Q: How does an antibody grip a surface of lysines and arginines mixed with hydrophobic side chains and exposed backbone? That is the problem posed by this ArnR1-like winged helix-turn-helix domain-containing protein from a Thermoprotei archaeon.

The target is: MKKRSAYDIYADVLKVVKALGYASITKISYGAELPVDRAKKAVNVLLRAGLLEKRVKGGRVFYTVTGRGLEYLEIYFKLKEYLKNVEKSTSNQY

The starting antibody Fv is: VH: QVQLVQSGAEVKKPGASVKVSCKASGYTLTYSFIHWVRQAPGQGLEWMGETSPKGQQITYNEKFKGKATMTRDTSTSTAYMELSSLRSEDTAVYYCTIETGATPGMEYWGQGTLVTVSS VL: DIVMTQTPLSLSVTPGQPASISCRSSQSVLHSDGNNYLEWYLQKPGQSPKLLIYKASNRFSGVPDRFSGSGSGTGFTLKISRVEAEDVGVYYCFQTLEYPYTFGGGTKLEIK

Here is the predicted structure of the unmutated complex.
């Protein structure tokens, strides 16, 4: 089973928050298939990078995607698309 | 440049309903909280409720539950608030506002819609 | 509901002089994350309100640095170091810790 790169994990977290509109750490953990402590670490990186923001709503903590977070996803998918055929060729050699 | 343009002033009789629209340009409503705030003539501001990003949750101030219905149409970038069973005390200016995913607080405000309820 | 009480109800200030507006909440608006969920808005005559301050002390983008917010828990202050003619209007505090979100009653600022 292939491990996700850090950039794949960040994309998975951002996809969950984008899909839900805003999300708790529990929803992120479940949707991105991460243990809660690893989801927190990923969320902290994304907060520092300005790709997510924290919100408190009714006293509870949620995360929202920023415009920069949406750009990350667009760039991420374009990069994966550009390298798709090269990755398939390398894979076929083995 | 973000701009919120609300529908024009309305004069209604008691018992009627009104639907106020709020169209956003220069911004995608999908990923924002949208608030509604009212201001009765000569009075202060009163928060009515919010819709969450993608419209997944709607939280009403209990005072307006059953009176107000808040919706959005992301395909037209328009938010709506319908007021039912209008009474004279519903006479006010109604504002739509956007809280973006980037910054807490009601960053963008519509110009307001005066709803006058008179017999 | 959290009641927000502003003082004074109005003040009249000579241009260039400082102004100070107080807001007290009936309950603490300090969250366990260490932030105060308190905002300040200005409604200029004939205009929609505008965000000035969020989380008690953070100036919103484009707000002049003569505006500053301070306080914690139940007591908050908005200061204007040098009042200008464009600062005329009604100032509102607003809490977002607990539903329903609530405004203060407003403080009218006028120029002498």

A: It has to match charge and shape together, across two strands and the neighbouring loops and helices. Every structure and effect here comes from a prediction model's assessment of the interface, not from measurement. Numbering is sequential along each chain; binder residues are marked heavy or light, and unmarked contact partners are the target's.

Q: Does methionine in place of heavy Gly101, with glycine in place of light His31, bind more tightly or more loosely than the start?

A: Far more loosely, by prediction, with no reliable pose. Heavy Gly101 in CDR-H3 makes backbone hydrogen bonds to the target's Arg55 and Thr64, where methionine may not fit. Light His31 in CDR-L1 rests on Val56 and Gly59 and hydrogen-bonds to the latter's backbone, which takes a side chain.

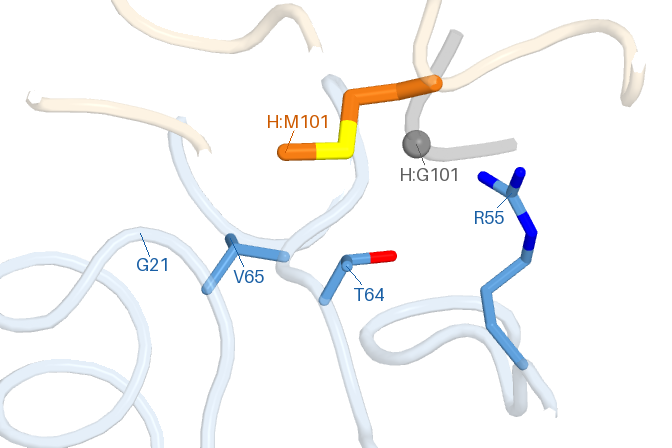
Methionine in place of heavy Gly101 near target Arg55, Thr64 and Val65, with old side chains gray, new ones orange and target residues blue. In every panel, a dashed line is a polar contact in that particular model; the description keeps to bonds found in a majority of the models.

Q: Weaker or stronger: methionine in place of light His31 and leucine in place of light Tyr37?

A: Weaker, as modelled. Both CDR-L1 positions still touch the target's Val56, but methionine loses the hydrogen bond to Gly59. A new salt bridge from light Lys55 to Glu53 apparently fails to compensate.

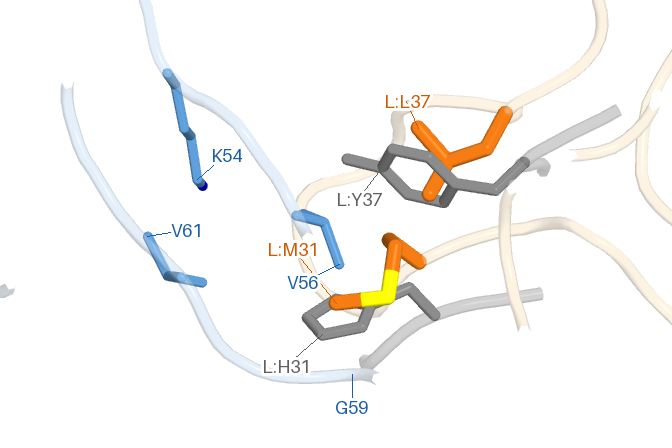
Methionine and leucine in place of light His31 and Tyr37, near target Val56 and Gly59.

Q: Does glycine in place of heavy Thr103, with tryptophan in place of light His31, sacrifice binding strength?

A: Yes, predicted strength falls sharply, and the pose is uncertain. Heavy Thr103 bonds to the target's Arg55 through its backbone. Glycine could loosen that loop, while tryptophan may be too bulky for the histidine's place.

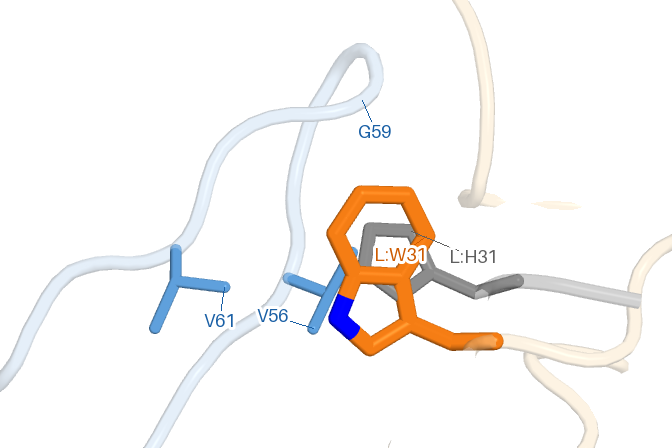
Tryptophan in place of light His31, near target Val56, Gly59 and Val61.

Q: How would histidine in place of light Leu97 and aspartate in place of light Tyr101 fare?

A: Likely far worse. In CDR-L3, position 97 shifts its backbone bond from the target's Gly59 to Gly58, and aspartate forms a salt bridge with Lys57, which the tyrosine only grazed. But heavy Gly101 and Thr103 lose their bonds to Arg55, probably the greater cost.

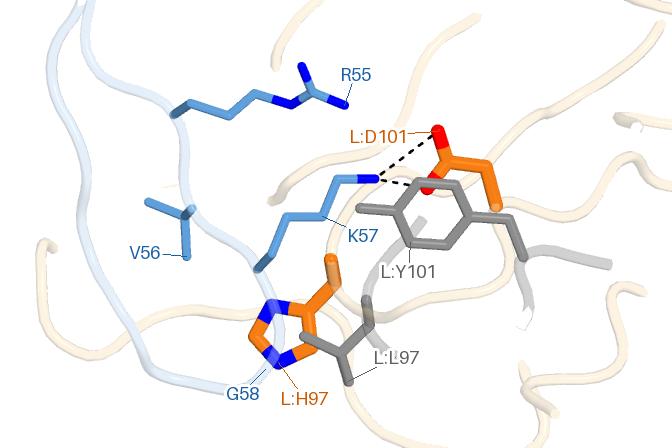
Histidine and aspartate in place of light Leu97 and Tyr101, near target Lys57 and Gly58.

Q: Is binding tighter or looser with tyrosine in place of heavy Phe33 and glutamate in place of light Tyr37?

A: Much looser, the model predicts, and it settles on no pose. Heavy Phe33 in CDR-H1 lies against the target's Tyr22 and Lys57, and light Tyr37 against Val56. Burying a hydroxyl or a charge in these contacts could be costly.

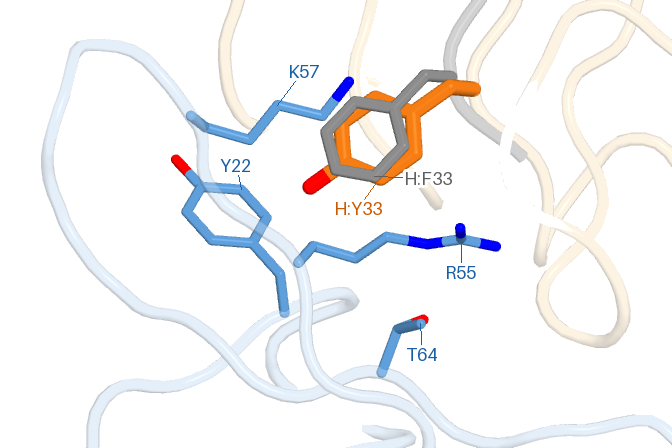
Tyrosine in place of heavy Phe33, near target Tyr22 and Lys57.

Q: Weaker or stronger: tyrosine in place of heavy Ala102 and isoleucine in place of light Tyr37?

A: Predicted weaker. The tyrosine rests on the target's Thr66, which alanine only brushed, and isoleucine keeps the Val56 contact. However, light His31 lets go of Gly59 and heavy Tyr31 of Val65, suggesting an unhelpful shift in fit.

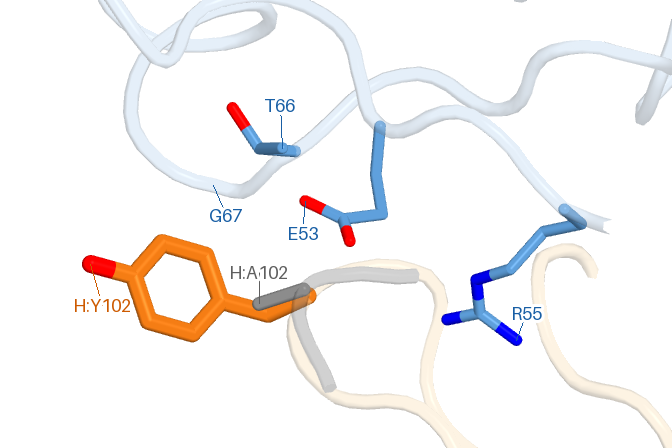
Tyrosine in place of heavy Ala102, near target Thr66 and Gly67.

Q: Do proline in place of heavy Ser52 and serine in place of heavy Gly101 sacrifice strength?

A: No, predicted strength improves, and this candidate becomes the running best. Proline keeps the contact with the target's Tyr22 and may stiffen CDR-H2. Serine retains the Arg55 bond, loses the one to Thr64 and reaches the backbone of Val65, while heavy Lys54 loses its bond to Ala19. Either replacement could account for the gain.

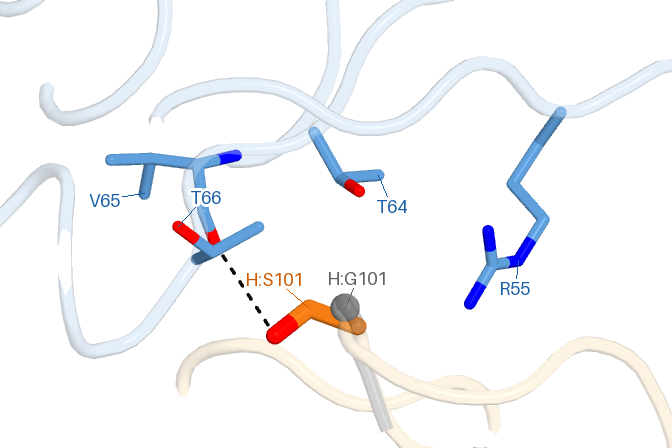
Serine in place of heavy Gly101, near target Arg55, Thr64 and Val65.

Q: How would tyrosine in place of both heavy Pro52 and light Asp33 compare with the running best?

A: Likely worse. Heavy Tyr52 spreads over the target's Tyr22, Lys57 and Phe62, but heavy Phe33 loses Tyr22. In CDR-L1, light Tyr33 trades a salt bridge with the target's Lys54 for contact with Val61. Extra aromatic surface seems a poor substitute for that charge pair.

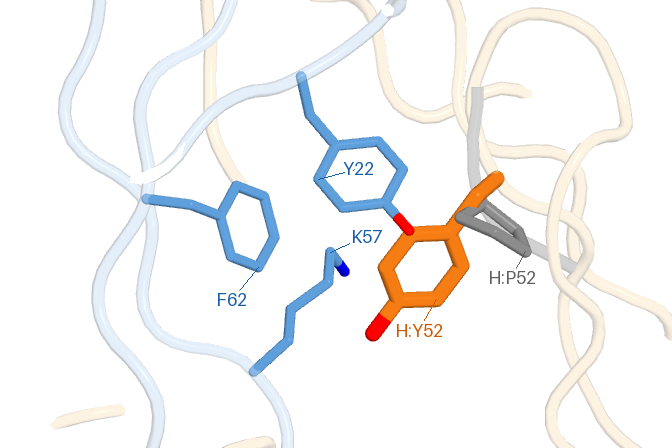
Tyrosine in place of heavy Pro52, near target Tyr22, Lys57 and Phe62.

Q: Tighter or looser with glutamate in place of light Tyr99 and phenylalanine in place of light Tyr101?

A: Far looser, as computed. Glutamate leaves the tyrosine's seat on the target's Lys57 and Gly58 to pair with Arg60. Phenylalanine touches Gly58 but lacks the hydroxyl to bond with its backbone. The light Asp33 salt bridge and the heavy Thr103 bond to Arg55 also disappear.

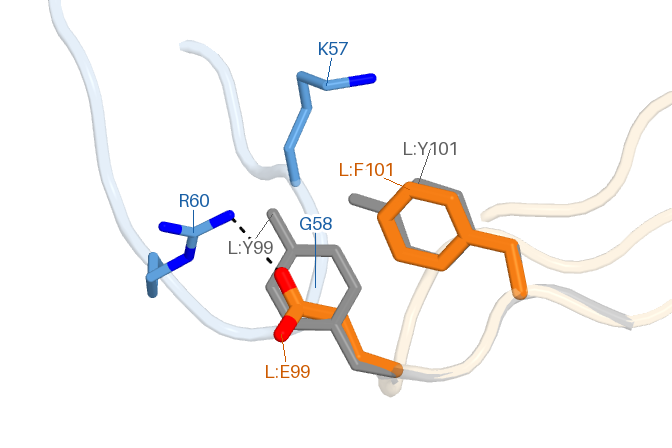
Glutamate and phenylalanine in place of light Tyr99 and Tyr101, near target Lys57, Gly58 and Arg60, with the old binder laid onto the new pose.

Q: Weaker or stronger: leucine in place of heavy Pro53 and arginine in place of light Tyr101?

A: Much weaker in the model. Leucine loses the proline's contact with the target's Gly21. Arginine gives up the Gly58 hydrogen bond and brings positive charge close to Lys57, where repulsion is plausible.

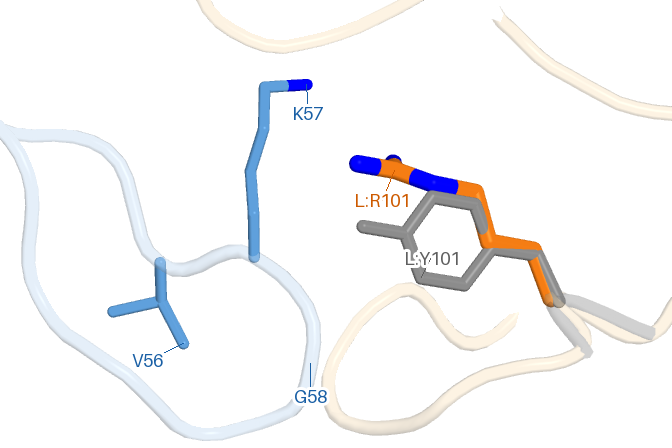
Arginine in place of light Tyr101, near target Lys57 and Gly58.

Q: Is strength sacrificed by phenylalanine in place of heavy Leu29 and aspartate in place of heavy Ala102?

A: No, it is predicted to rise, making this the running best. Aspartate rests on the target's Thr66 and bonds to the backbone of Gly67, suiting a carboxylate's ability to accept hydrogen bonds. Heavy Ser101 also gains a bond to Thr64. Neither residue at heavy 29 holds a steady contact, though an indirect contribution remains possible.

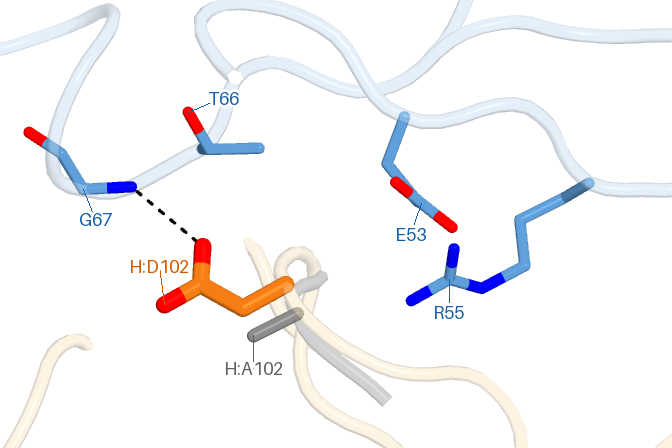
Aspartate in place of heavy Ala102, near target Thr66 and Gly67.

Q: How would histidine in place of heavy Gln56 and threonine in place of light Tyr101 fare?

A: Likely better, and both carry forward. The contacts do not explain it: glutamine's bond to the backbone of the target's Leu20 goes, the tyrosine was by now only skimming the target, and neither new residue touches it consistently.

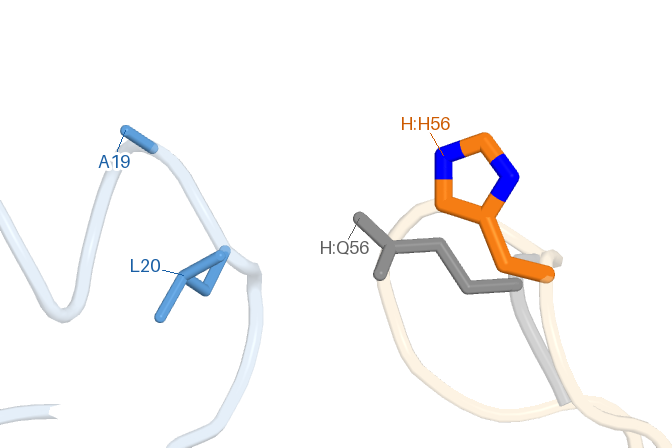
Histidine in place of heavy Gln56, near target Ala19 and Leu20.

Q: Tighter or looser with serine in place of heavy Pro52 and proline in place of heavy Asp102?

A: Far looser, by prediction. Serine still touches the target's Tyr22, but proline loses Thr66 and Gly67, and neighbouring heavy Ser101 loses its bonds to Arg55 and Thr64. Proline restricts the backbone and has no amide hydrogen, so it may distort CDR-H3.

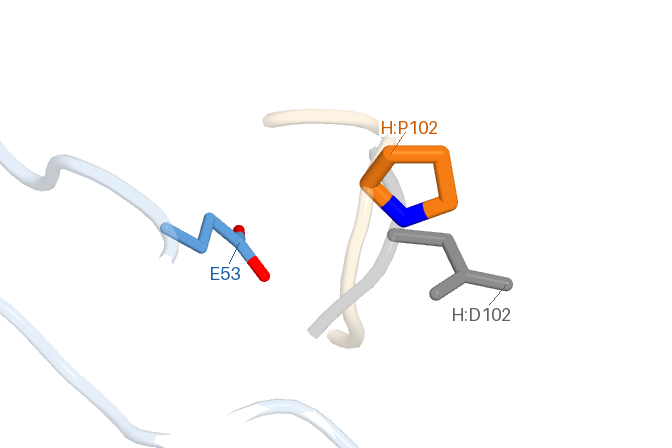
Proline in place of heavy Asp102, near target Glu53, with the old binder laid onto the new pose.

Q: Weaker or stronger: threonine in place of heavy Tyr31 and isoleucine in place of heavy Thr103?

A: Weaker, as modelled. The CDR-H1 tyrosine spans the target's Lys18, Val65 and Leu70, which threonine seems too short to reach. Isoleucine loses the backbone bond to Arg55, and heavy Pro104 slips off that arginine.

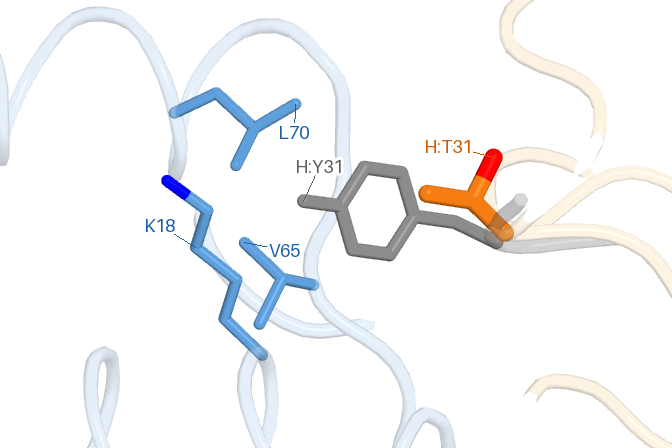
Threonine in place of heavy Tyr31, near target Lys18, Val65 and Leu70.

Q: Do asparagine in place of heavy Tyr31 and arginine in place of heavy Ser101 sacrifice strength?

A: Yes, heavily, by prediction, and no dependable pose emerges. Asparagine lacks the ring that covers the hydrophobic patch. Arginine, like methionine earlier, probably crowds a position close to the target's strand, and adds positive charge near Arg55.

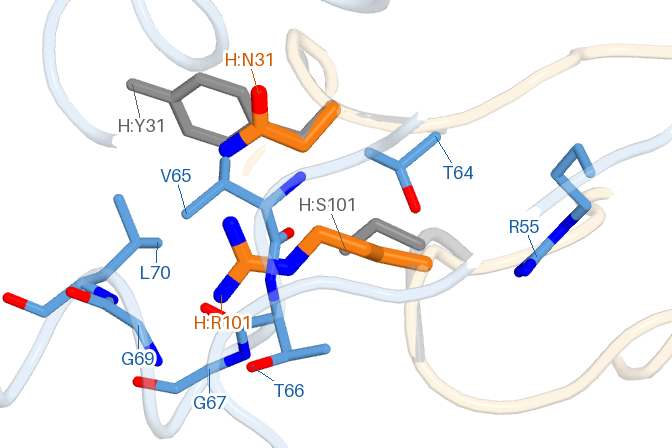
Arginine and asparagine in place of heavy Ser101 and Tyr31, near target Arg55, Val65 and Leu70, with the variant laid onto the earlier design's pose.

Q: How would lysine in place of heavy Thr100 and arginine in place of light Asp33 fare?

A: Likely far worse, with the pose unresolved. Heavy Thr100 has a backbone bond to the target's Arg55, and light Asp33 a salt bridge to its Lys54. Both replacements would presumably set positive charge against positive charge.

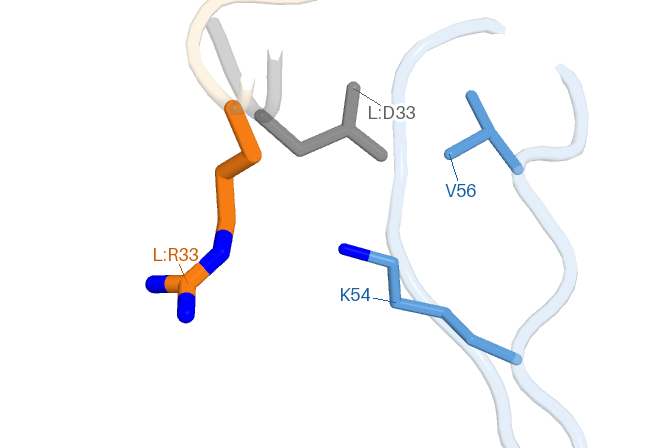
Arginine in place of light Asp33, near target Lys54 and Val56, with the variant laid onto the earlier design's pose.

Q: Which design is best overall?

A: The one carrying heavy Phe29, Pro52, His56, Ser101 and Asp102 with light Thr101. It is predicted to bind far better than the start, with a confidently modelled interface.

Its sequence is: VH: QVQLVQSGAEVKKPGASVKVSCKASGYTFTYSFIHWVRQAPGQGLEWMGETPPKGHQITYNEKFKGKATMTRDTSTSTAYMELSSLRSEDTAVYYCTIETSDTPGMEYWGQGTLVTVSS VL: DIVMTQTPLSLSVTPGQPASISCRSSQSVLHSDGNNYLEWYLQKPGQSPKLLIYKASNRFSGVPDRFSGSGSGTGFTLKISRVEAEDVGVYYCFQTLEYPTTFGGGTKLEIK

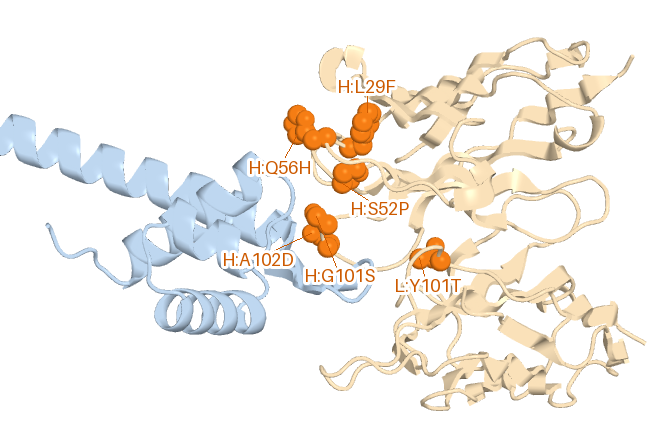
The whole final complex, target pale blue and binder pale orange, with side chains that differ from the start as orange spheres.

Q: What does this target want from a binder?

A: Replacements came in pairs, so each preference is an inference. The predictions favor a CDR-H3 whose backbone at heavy 100, 101 and 103 bonds to the target's Arg55, with a small residue at heavy 101 and aspartate at heavy 102. Acids meet the target's bases: heavy Glu50 at Lys57, heavy Glu99 at Arg55 and Lys57, and light Asp33 at Lys54. Aromatic rings at heavy 31 and 33 and light 37 and 99 supply packing, prolines at heavy 52 and 53 lie against Tyr22, and light His31 and the backbone of light Leu97 hold Gly59.

The predictions disfavor new positive charge near those bases, bulk at heavy 101, proline at heavy 102, small residues at heavy 31, and salt bridges gained at the expense of the backbone bonds to Arg55.